# A nanobody against a nuclear transport factor 2 family protein

The starting design was a nanobody set against helices and loops of a nuclear transport factor 2 family protein from Sphingomonadaceae. All structures and outcomes here were computed, with nothing measured at the bench.

Target sequence: MSAEDNKALLRAYFQDVSDGRTADAWDKLAEDALWTVPGHSPLAGTYTKDELAALTERTILARLKDGMTITVKGMVAEGDKVAVEFESRGEREDGKVYAMPYHFLFTVKDGKLWRCVEYLDTHHYVDVILN

Starting nanobody: QVQLVESGGGLVQPGGSLRLSCAASGFIFSSYAMGWYRQAPGKQRELVARFSGPEATYYADSVKGRFTISGDNAKNTVYLQMNSLKPEDTAVYYCNAKKKQLFASEPPEEYWGQGTQVTVSS

Computed backbone of the complex, before any changes:
């Protein structure tokens, strides 16, 4: 697939996510997709699709009142890679704000999202989600 | 038709225990985060506990260590075990179901029960 085709896939993915079409977004991930958070935070690791779903359930979904909204800032694509900058915002029940800058690097294979490397402000994550 | 029916409220002495139940129907139970909120007279409604799964629970600081939320998917029921009750726990307790969603442009689907009174009096 061309770089432009790969960007179109990521635009569709992020539209599904933004609109709450979770099943459609999920189906865009390859069955053997791996999701990696680098670094040394408690979030760091490599997750299968099922492990990622379980993680988000016990962290983000458990802590934030109404989930999150997102704003995509931009995309850059080259070869089978698409880099996406975006922000998310949510609130805890006590009013504390989760306002996260993200950078995801996707690898596209066979028209599916095959790999993702997730970068975020891990200090903010620990402060708002874990504390 | 979605329904949330609370039960188990009542009058209890300080230090006592109550177990609240919320029977849910009209939706896929595992697709919703279940919660207990309470509202004392003249106060805003506040979250007490939330259950999204056995490893996905949240408690307000005021009830940690005293209250336990749990769910039974087979019975579509969420429970709140309330121990070491204090007069400040006196409130109407409401069951809440909120659609599990990580991202959305709109607030998640949300349903409320009619409430059950808990009174802790000396």
């Amino acid at each position: 697939m061309s770089a432009e085709d790969n960007k179109a896939l990521l635009r569709a993915y992020f539209q599904d996510v933004s609109d709450g079409r979770t099943a459609d977004a999920w189906d865009k991930l390859a069955e053997d997709a791996l999701w990696t958070v680098p670094g040394h935070s408690p979030l760091a690791g490599t997750y299968t699709k099922d492990e990622l779903a379980a993680l988000t359930e016990r962290t983000i979904l458990a802590r934030l009142k109404d989930g999150m909204t997102i704003t995509v800032k931009g995309m850059v694509a080259e070869g089978d890679k698409v880099a996406v900058e975006f922000e998310s915002r949510g609130e805890r029940e006590d009013g504390k704000v989760y306002a996260m800058p993200y950078h995801f690097l996707f690898t596209v294979k066979d028209g599916k999202l095959w790999r993702c490397v997730e970068y975020l402000d891990t200090h903010h994550y620990v402060d708002v989600i874990l504390n | 038709q979605v329904q949330l029916v609370e039960s188990g409220g009542g009058l209890v002495q300080p230090g006592g225990s109550l177990r609240l139940s919320c029977a849910a129907s009209g939706f896929i139970f595992s697709s919703y985060a279940m919660g207990w909120y309470r509202q004392a007279p003249g106060k805003q409604r506040e979250l007490v506990a939330r259950f999204s799964g056995p490893e996905a629970t949240y408690y307000a600081d005021s009830v940690k260590g005293r209250f336990t939320i749990s769910g039974d998917n087979a019975k579509n029921t969420v429970y709140l075990q309330m121990n070491s009750l204090k007069p400040e726990d006196t409130a109407v307790y409401y069951c809440n179901a909120k659609k599990k969603q990580l991202f959305a442009s709109e607030p998640p689907e949300e349903y409320w029960g009619q409430g059950t009174q808990v009174t802790v009096s000396s």

Residues are numbered sequentially along each chain, without an antibody numbering scheme. In CDR3, Leu102 and Phe103 lay on a hydrophobic patch including the target's Val17, Ile60, Leu61, Met68 and Ile70, while Leu102 and Ala104 made backbone hydrogen bonds with Met68. The binder's Lys98 and Lys100 formed salt bridges with the target's Asp66 and Glu57, respectively. Its Tyr37, Leu47 and Arg50 gathered around the target's Glu93, and Tyr58 met the target's Arg63.

Each variant was made from, and compared with, the best design so far, which we will call the template.

## CDR3 and the contact at Glu93

Ala104→Tyr made no appreciable difference to predicted binding. The tyrosine kept the backbone hydrogen bond with the target's Met68 and added packing along Asp66 to Thr69. Extra contact brought no benefit, perhaps because this position works mainly through its backbone, and alanine stayed.

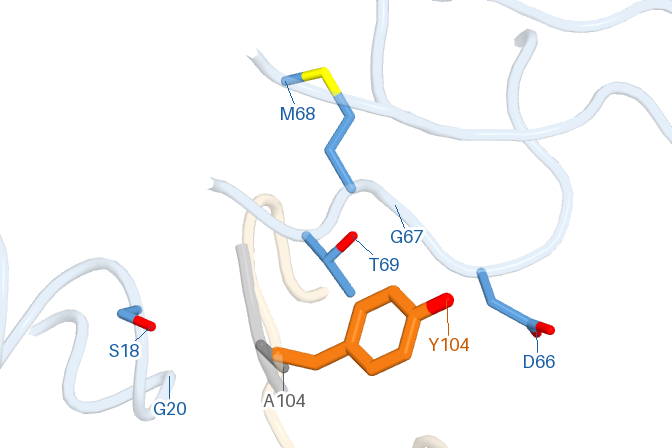
Ala104→Tyr beside the target's Asp66 to Thr69, with the old side chain gray, the new one orange and target residues blue. In every panel, a dashed line is a polar contact in that particular model; the text follows the consensus of the predictions, so the two can differ.

Arg50→Asn produced a predicted loss. Arginine had formed a salt bridge with the target's Glu93, which the shorter, neutral asparagine cannot reproduce. The variant could not be placed reliably on the target, so the missing charge pair is a plausible cause only.

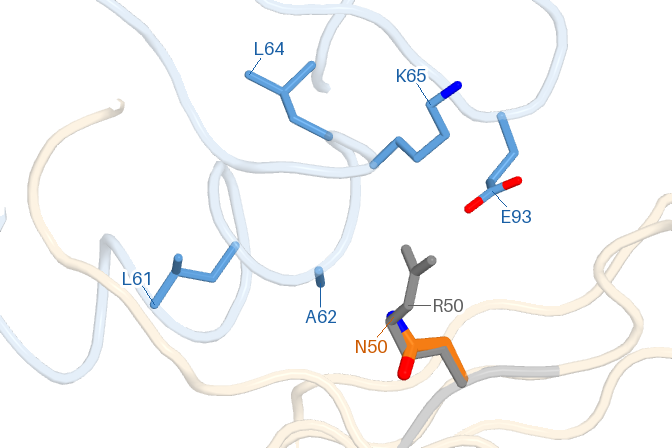
Arg50→Asn near the target's Lys65 and Glu93, with the variant laid onto the earlier pose.

With Leu102→Trp, the prediction was also a loss. Leucine had rested against the target's Thr56, Ile60 and Leu61 while its backbone paired with Met68. No dependable binding arrangement emerged for tryptophan, whose broad, rigid ring may be too bulky for that space.

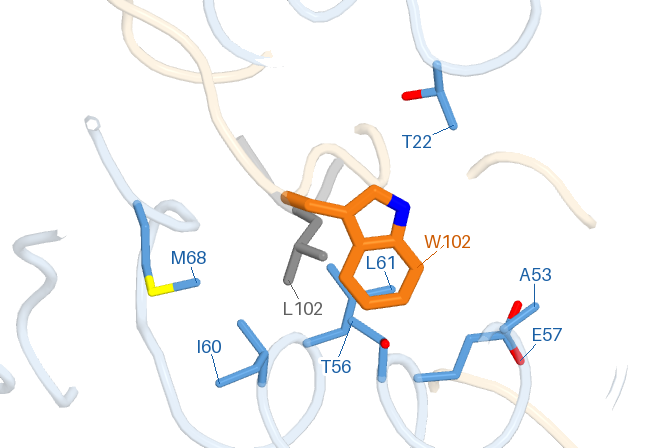
Leu102→Trp among the target's Thr56, Ile60, Leu61 and Met68.

Arg50→Asn/Tyr58→Phe/Phe103→Val led to a large predicted loss. These mutations removed the charge facing the target's Glu93, the hydroxyl available to Arg63, and much of the side chain covering Val17, Met68 and Ile70. The modelled complex was uncertain. Asn50 had already been unfavorable alone, but the added cost cannot be divided between the other two.

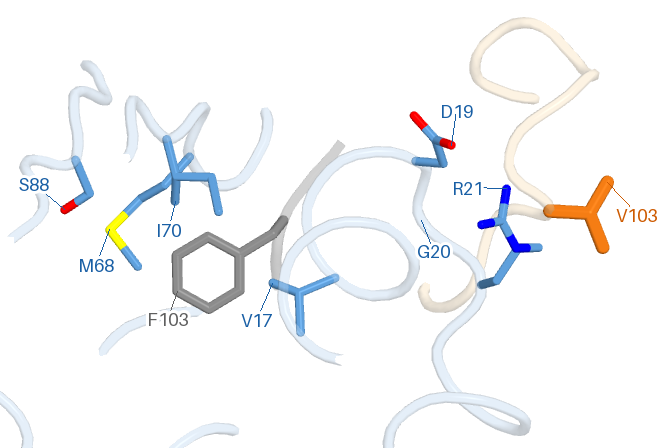
Phe103→Val near the target's Val17, Met68 and Ile70, with the variant superimposed on the earlier pose.

Tyr58→Phe/Phe103→Tyr left the prediction essentially level. Residue 58 gave up its hydrogen bond and packing with the target's Arg63 and lay against Glu93 and Asp94, while Tyr103 covered the same hydrophobic residues as phenylalanine. The bond to Arg63 therefore looked dispensable, at least in this combination. The template was unchanged.

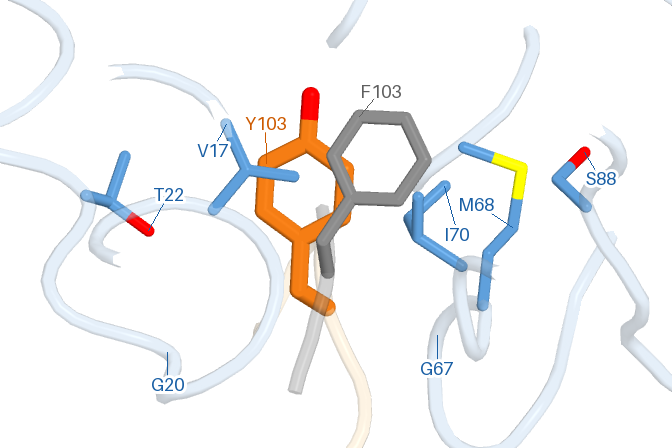
Phe103→Tyr against the target's Val17, Met68 and Ile70.

For Tyr58→Ile/Gln101→Tyr/Ser105→Gly, the result was a large predicted loss. Tyr58 had engaged the target's Arg63, whereas Gln101 had only brushed the region around Asp66, and Ser105 that around Ser18. Losing a ring, adding bulk and loosening CDR3 with glycine could each matter, but without a trustworthy model of the complex the cause stayed open.

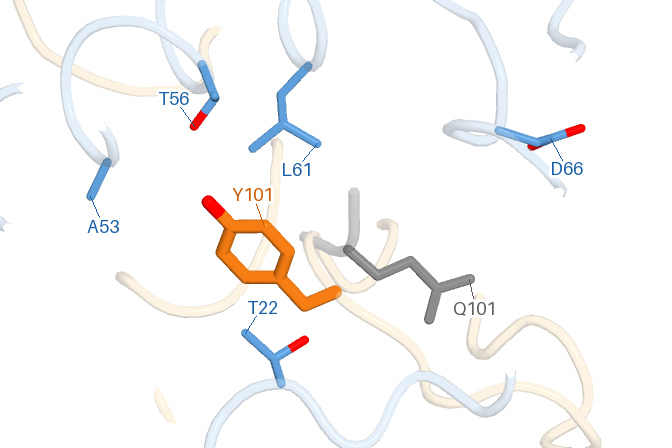
Gln101→Tyr near the target's Leu61 and Asp66, with the variant placed in the earlier pose.

## The Val17 patch and the polar contacts around it

Phe103→Met gave a large predicted gain. Methionine kept the packing on the target's Val17, Met68 and Ile70 and also reached Thr69. Elsewhere, the binder's Ser105 gained hydrogen bonds to the backbone of the target's Ser18 and Gly20, and Ser52 to that of Ala62, although Leu102 lost contact with Thr56 and Ile60. A flexible hydrophobic chain probably let the loop settle in a way that a rigid ring did not. This variant became the template.

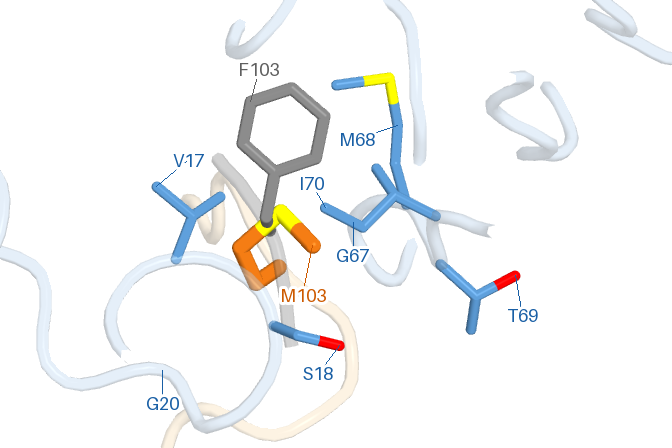
Phe103→Met beside the target's Val17, Met68, Thr69 and Ile70.

Arg50→Met brought a large predicted loss. Arginine had both packed on the target's Glu93 and paired with its charge, and the methionine variant had no well-defined placement. Methionine retains much of arginine's length, so together with the asparagine result this suggested that the charged, hydrogen-bonding tip was what mattered.

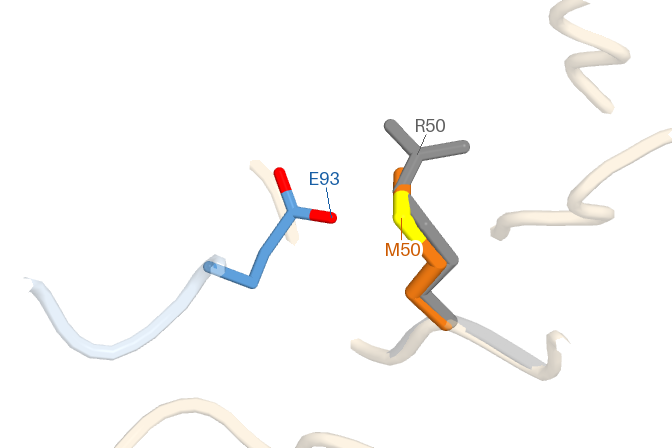
Arg50→Met near the target's Glu93, with the variant overlaid on the earlier pose.

A predicted loss followed Glu106→Leu. Glutamate had lain against the target's Gly20, but leucine found no lasting contact. The binder's Leu102 regained Ile60, yet hydrogen bonds disappeared between its Ser105 and the target's Ser18, its Lys98 and Lys65, and its Glu55 and Arg63. A hydrophobic residue at this polar edge may have disturbed how the loop sat.

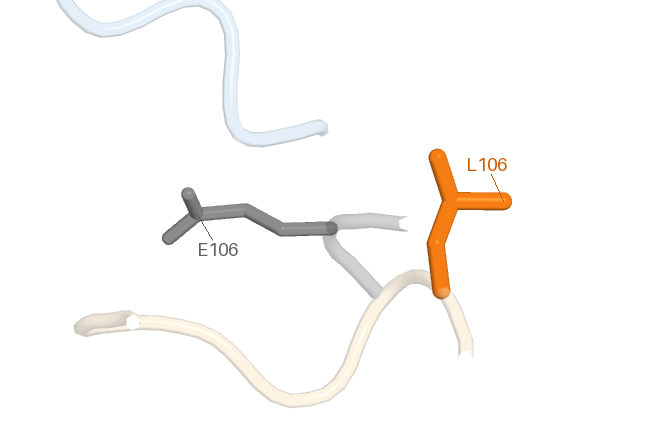
Glu106→Leu, with the old binder laid onto the new pose and no target residue close enough to draw.

## CDR2 and the rim of the interface

Ala56→Tyr/Gln101→Lys yielded a predicted gain. Alanine had touched the target's Ala62, and tyrosine extended that packing to Arg63 while hydrogen bonding to the backbone of Ile129. Lys101 lay against the target's Asp66, a reasonable neighbor for a positive side chain, where glutamine had made only glancing contact. The binder's Glu106 also reached Thr22, while Glu55 lost its backbone bond to Arg63. Either mutation could have contributed, and both entered the template.

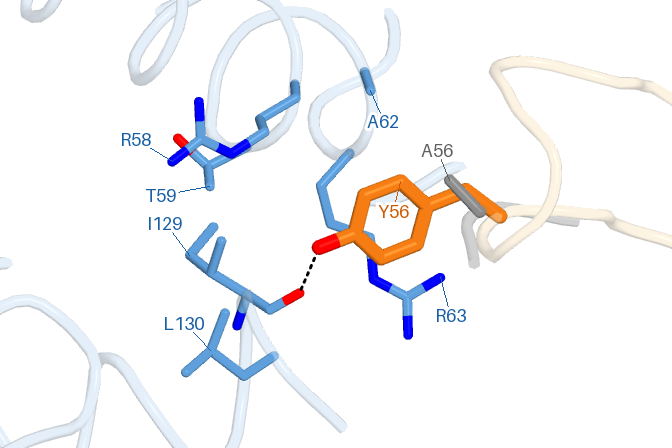
Ala56→Tyr near the target's Ala62, Arg63 and Ile129.

Pro108→Lys was neutral in the prediction. Although proline had touched the target's Asp66 in the starting design, it had no persistent contact in this template, and neither did lysine. With no partner for the added charge, there was little to gain. Proline remained.

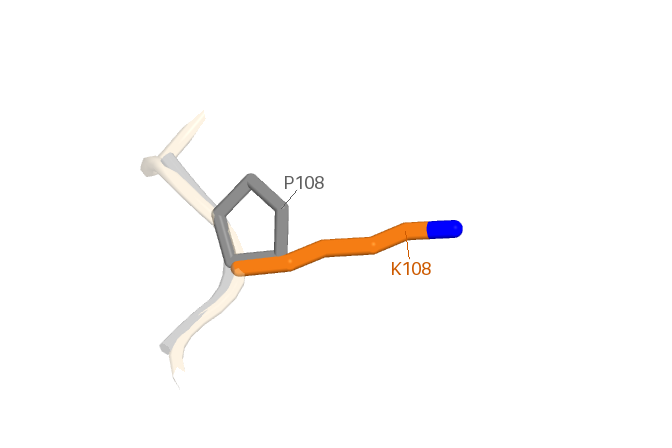
Pro108→Lys, with no target residue near enough to be shown.

Tyr58→Phe/Met103→Phe/Glu106→Asp came out as a predicted loss. Phe58 packed on the target's Glu93 and Asp94, as tyrosine did in this template, but Phe103 lacked methionine's contacts with Met68 and Thr69. Asp106 traded packing on Gly20 and Thr22 for a hydrogen bond to Thr22. The binder's Ser105 switched its bond from the backbone of Ser18 to that of Val17 and left Asp19. Undoing the favorable methionine is a likely contributor, though it was not isolated here.

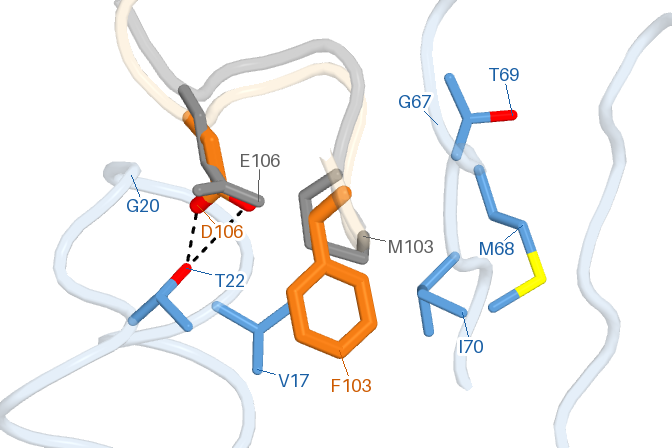
Met103→Phe and Glu106→Asp near the target's Val17, Gly20, Thr22, Met68 and Ile70.

## CDR1 and the stretch from Glu57 to Asp66

Ser31→Thr left predicted binding about where it was. Serine in this CDR1 position had only grazed the target's Glu57, and threonine made no consistent contact. The extra methyl group apparently had nothing to engage, and serine was retained.

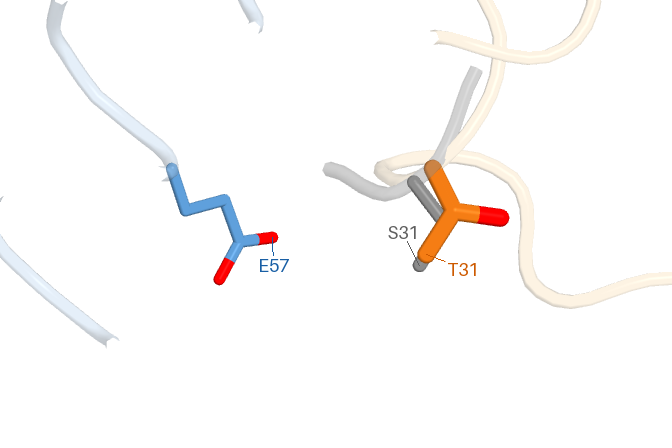
Ser31→Thr near the target's Glu57.

Ser52→Val/Leu102→Pro resulted in a large predicted loss. Valine still packed on the target's Ala62 but had no hydroxyl to bond with its backbone. Proline kept Leu61 and the backbone bond with Met68 while losing Ile60. The binder's Tyr56 also lost its bond to Ile129, Lys100 left Leu61, and Met103 exchanged Thr69 for Gly20. The missing hydroxyl, a more constrained CDR3, or both could explain these scattered changes.

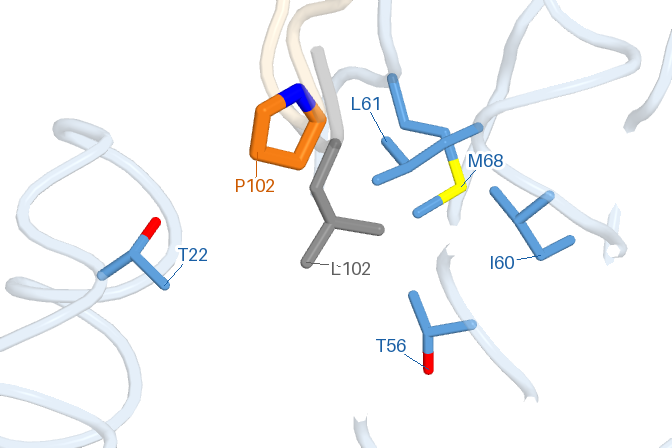
Leu102→Pro beside the target's Ile60, Leu61 and Met68.

Ala33→Lys/Glu55→Gly/Glu110→Tyr delivered a predicted gain. None of the original residues had held a steady contact in this template. Lys33 reached across the target's Ala62 and hydrogen bonded to the backbone of Leu64 and Lys65, where carbonyl oxygens suit an ammonium group. Gly55 only skimmed the target's Arg63, as Tyr110 did Asp66, while the binder's Ser31 and Lys100 gained hydrogen bonds to Glu57. Lysine offers the most visible explanation, but removing negative charge near acidic target residues may also have helped. All three mutations were carried forward.

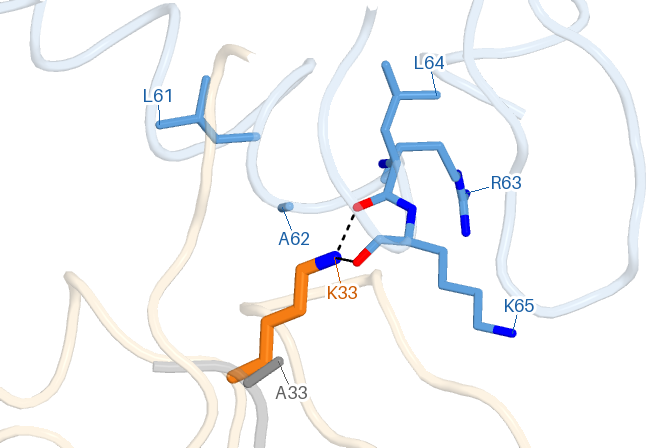
Ala33→Lys beside the target's Ala62, Leu64 and Lys65.

Tyr56→Arg/Tyr58→Asp/Lys98→Arg caused a large predicted loss. Arg56 bonded to the backbone of the target's Asn131 in place of Ile129, but brought its positive charge close to Arg63. Asp58 lost the ring's packing on Glu93 and Asp94, both unwelcoming neighbors for another acid. Arg98 abandoned the target's Lys65 and Asp66 for a salt bridge with Glu93. The binder's Leu47 also left Glu93, and Ser52 lost its bond to Ala62. Mismatched charges probably contributed, though no single mutation can be blamed.

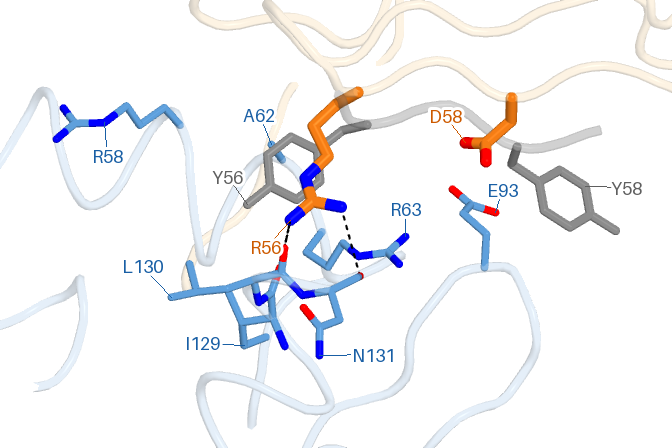
Tyr56→Arg and Tyr58→Asp near the target's Arg63, Glu93, Ile129 and Asn131.

## The complete interface

The best design carried Ala33→Lys/Glu55→Gly/Ala56→Tyr/Gln101→Lys/Phe103→Met/Glu110→Tyr. It showed a large predicted gain over the start, with a confidently modelled interface.

Final nanobody: QVQLVESGGGLVQPGGSLRLSCAASGFIFSSYKMGWYRQAPGKQRELVARFSGPGYTYYADSVKGRFTISGDNAKNTVYLQMNSLKPEDTAVYYCNAKKKKLMASEPPEYYWGQGTQVTVSS

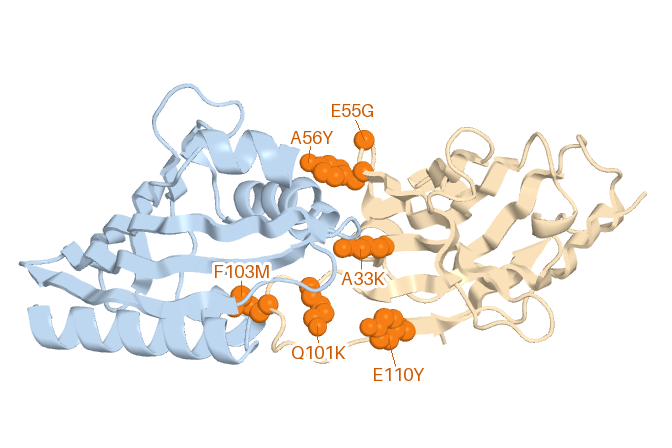
The final complex, with the target pale blue, the binder pale orange and side chains that differ from the start shown as orange spheres.

The predictions favor a hydrophobic CDR3 tip, with flexible methionine at 103 on the target's Val17, Met68 and Ile70, leucine at 102 against Leu61, and backbone pairing from 102 and 104 to Met68. Alanine suffices at 104.

Around that tip, they favor matched polar contacts. The clearest is the binder's Arg50 with the target's Glu93. The best design also placed Lys98 at the target's Asp66, Lys33 at the backbone of Leu64 and Lys65, and small hydroxyl side chains at 52 and 105 against the backbone of Ala62 and of Ser18 and Gly20, respectively. Aromatic rings at 56 and 58 covered the target's Ala62 and Arg63, and its Glu93 and Asp94.

The predictions argue against neutral replacements at 50, tryptophan at 102 and leucine at 106. Less certainly, because these came in combinations, they discourage valine at 52, proline at 102, a positive charge beside the target's Arg63 and a negative one beside its Glu93 and Asp94.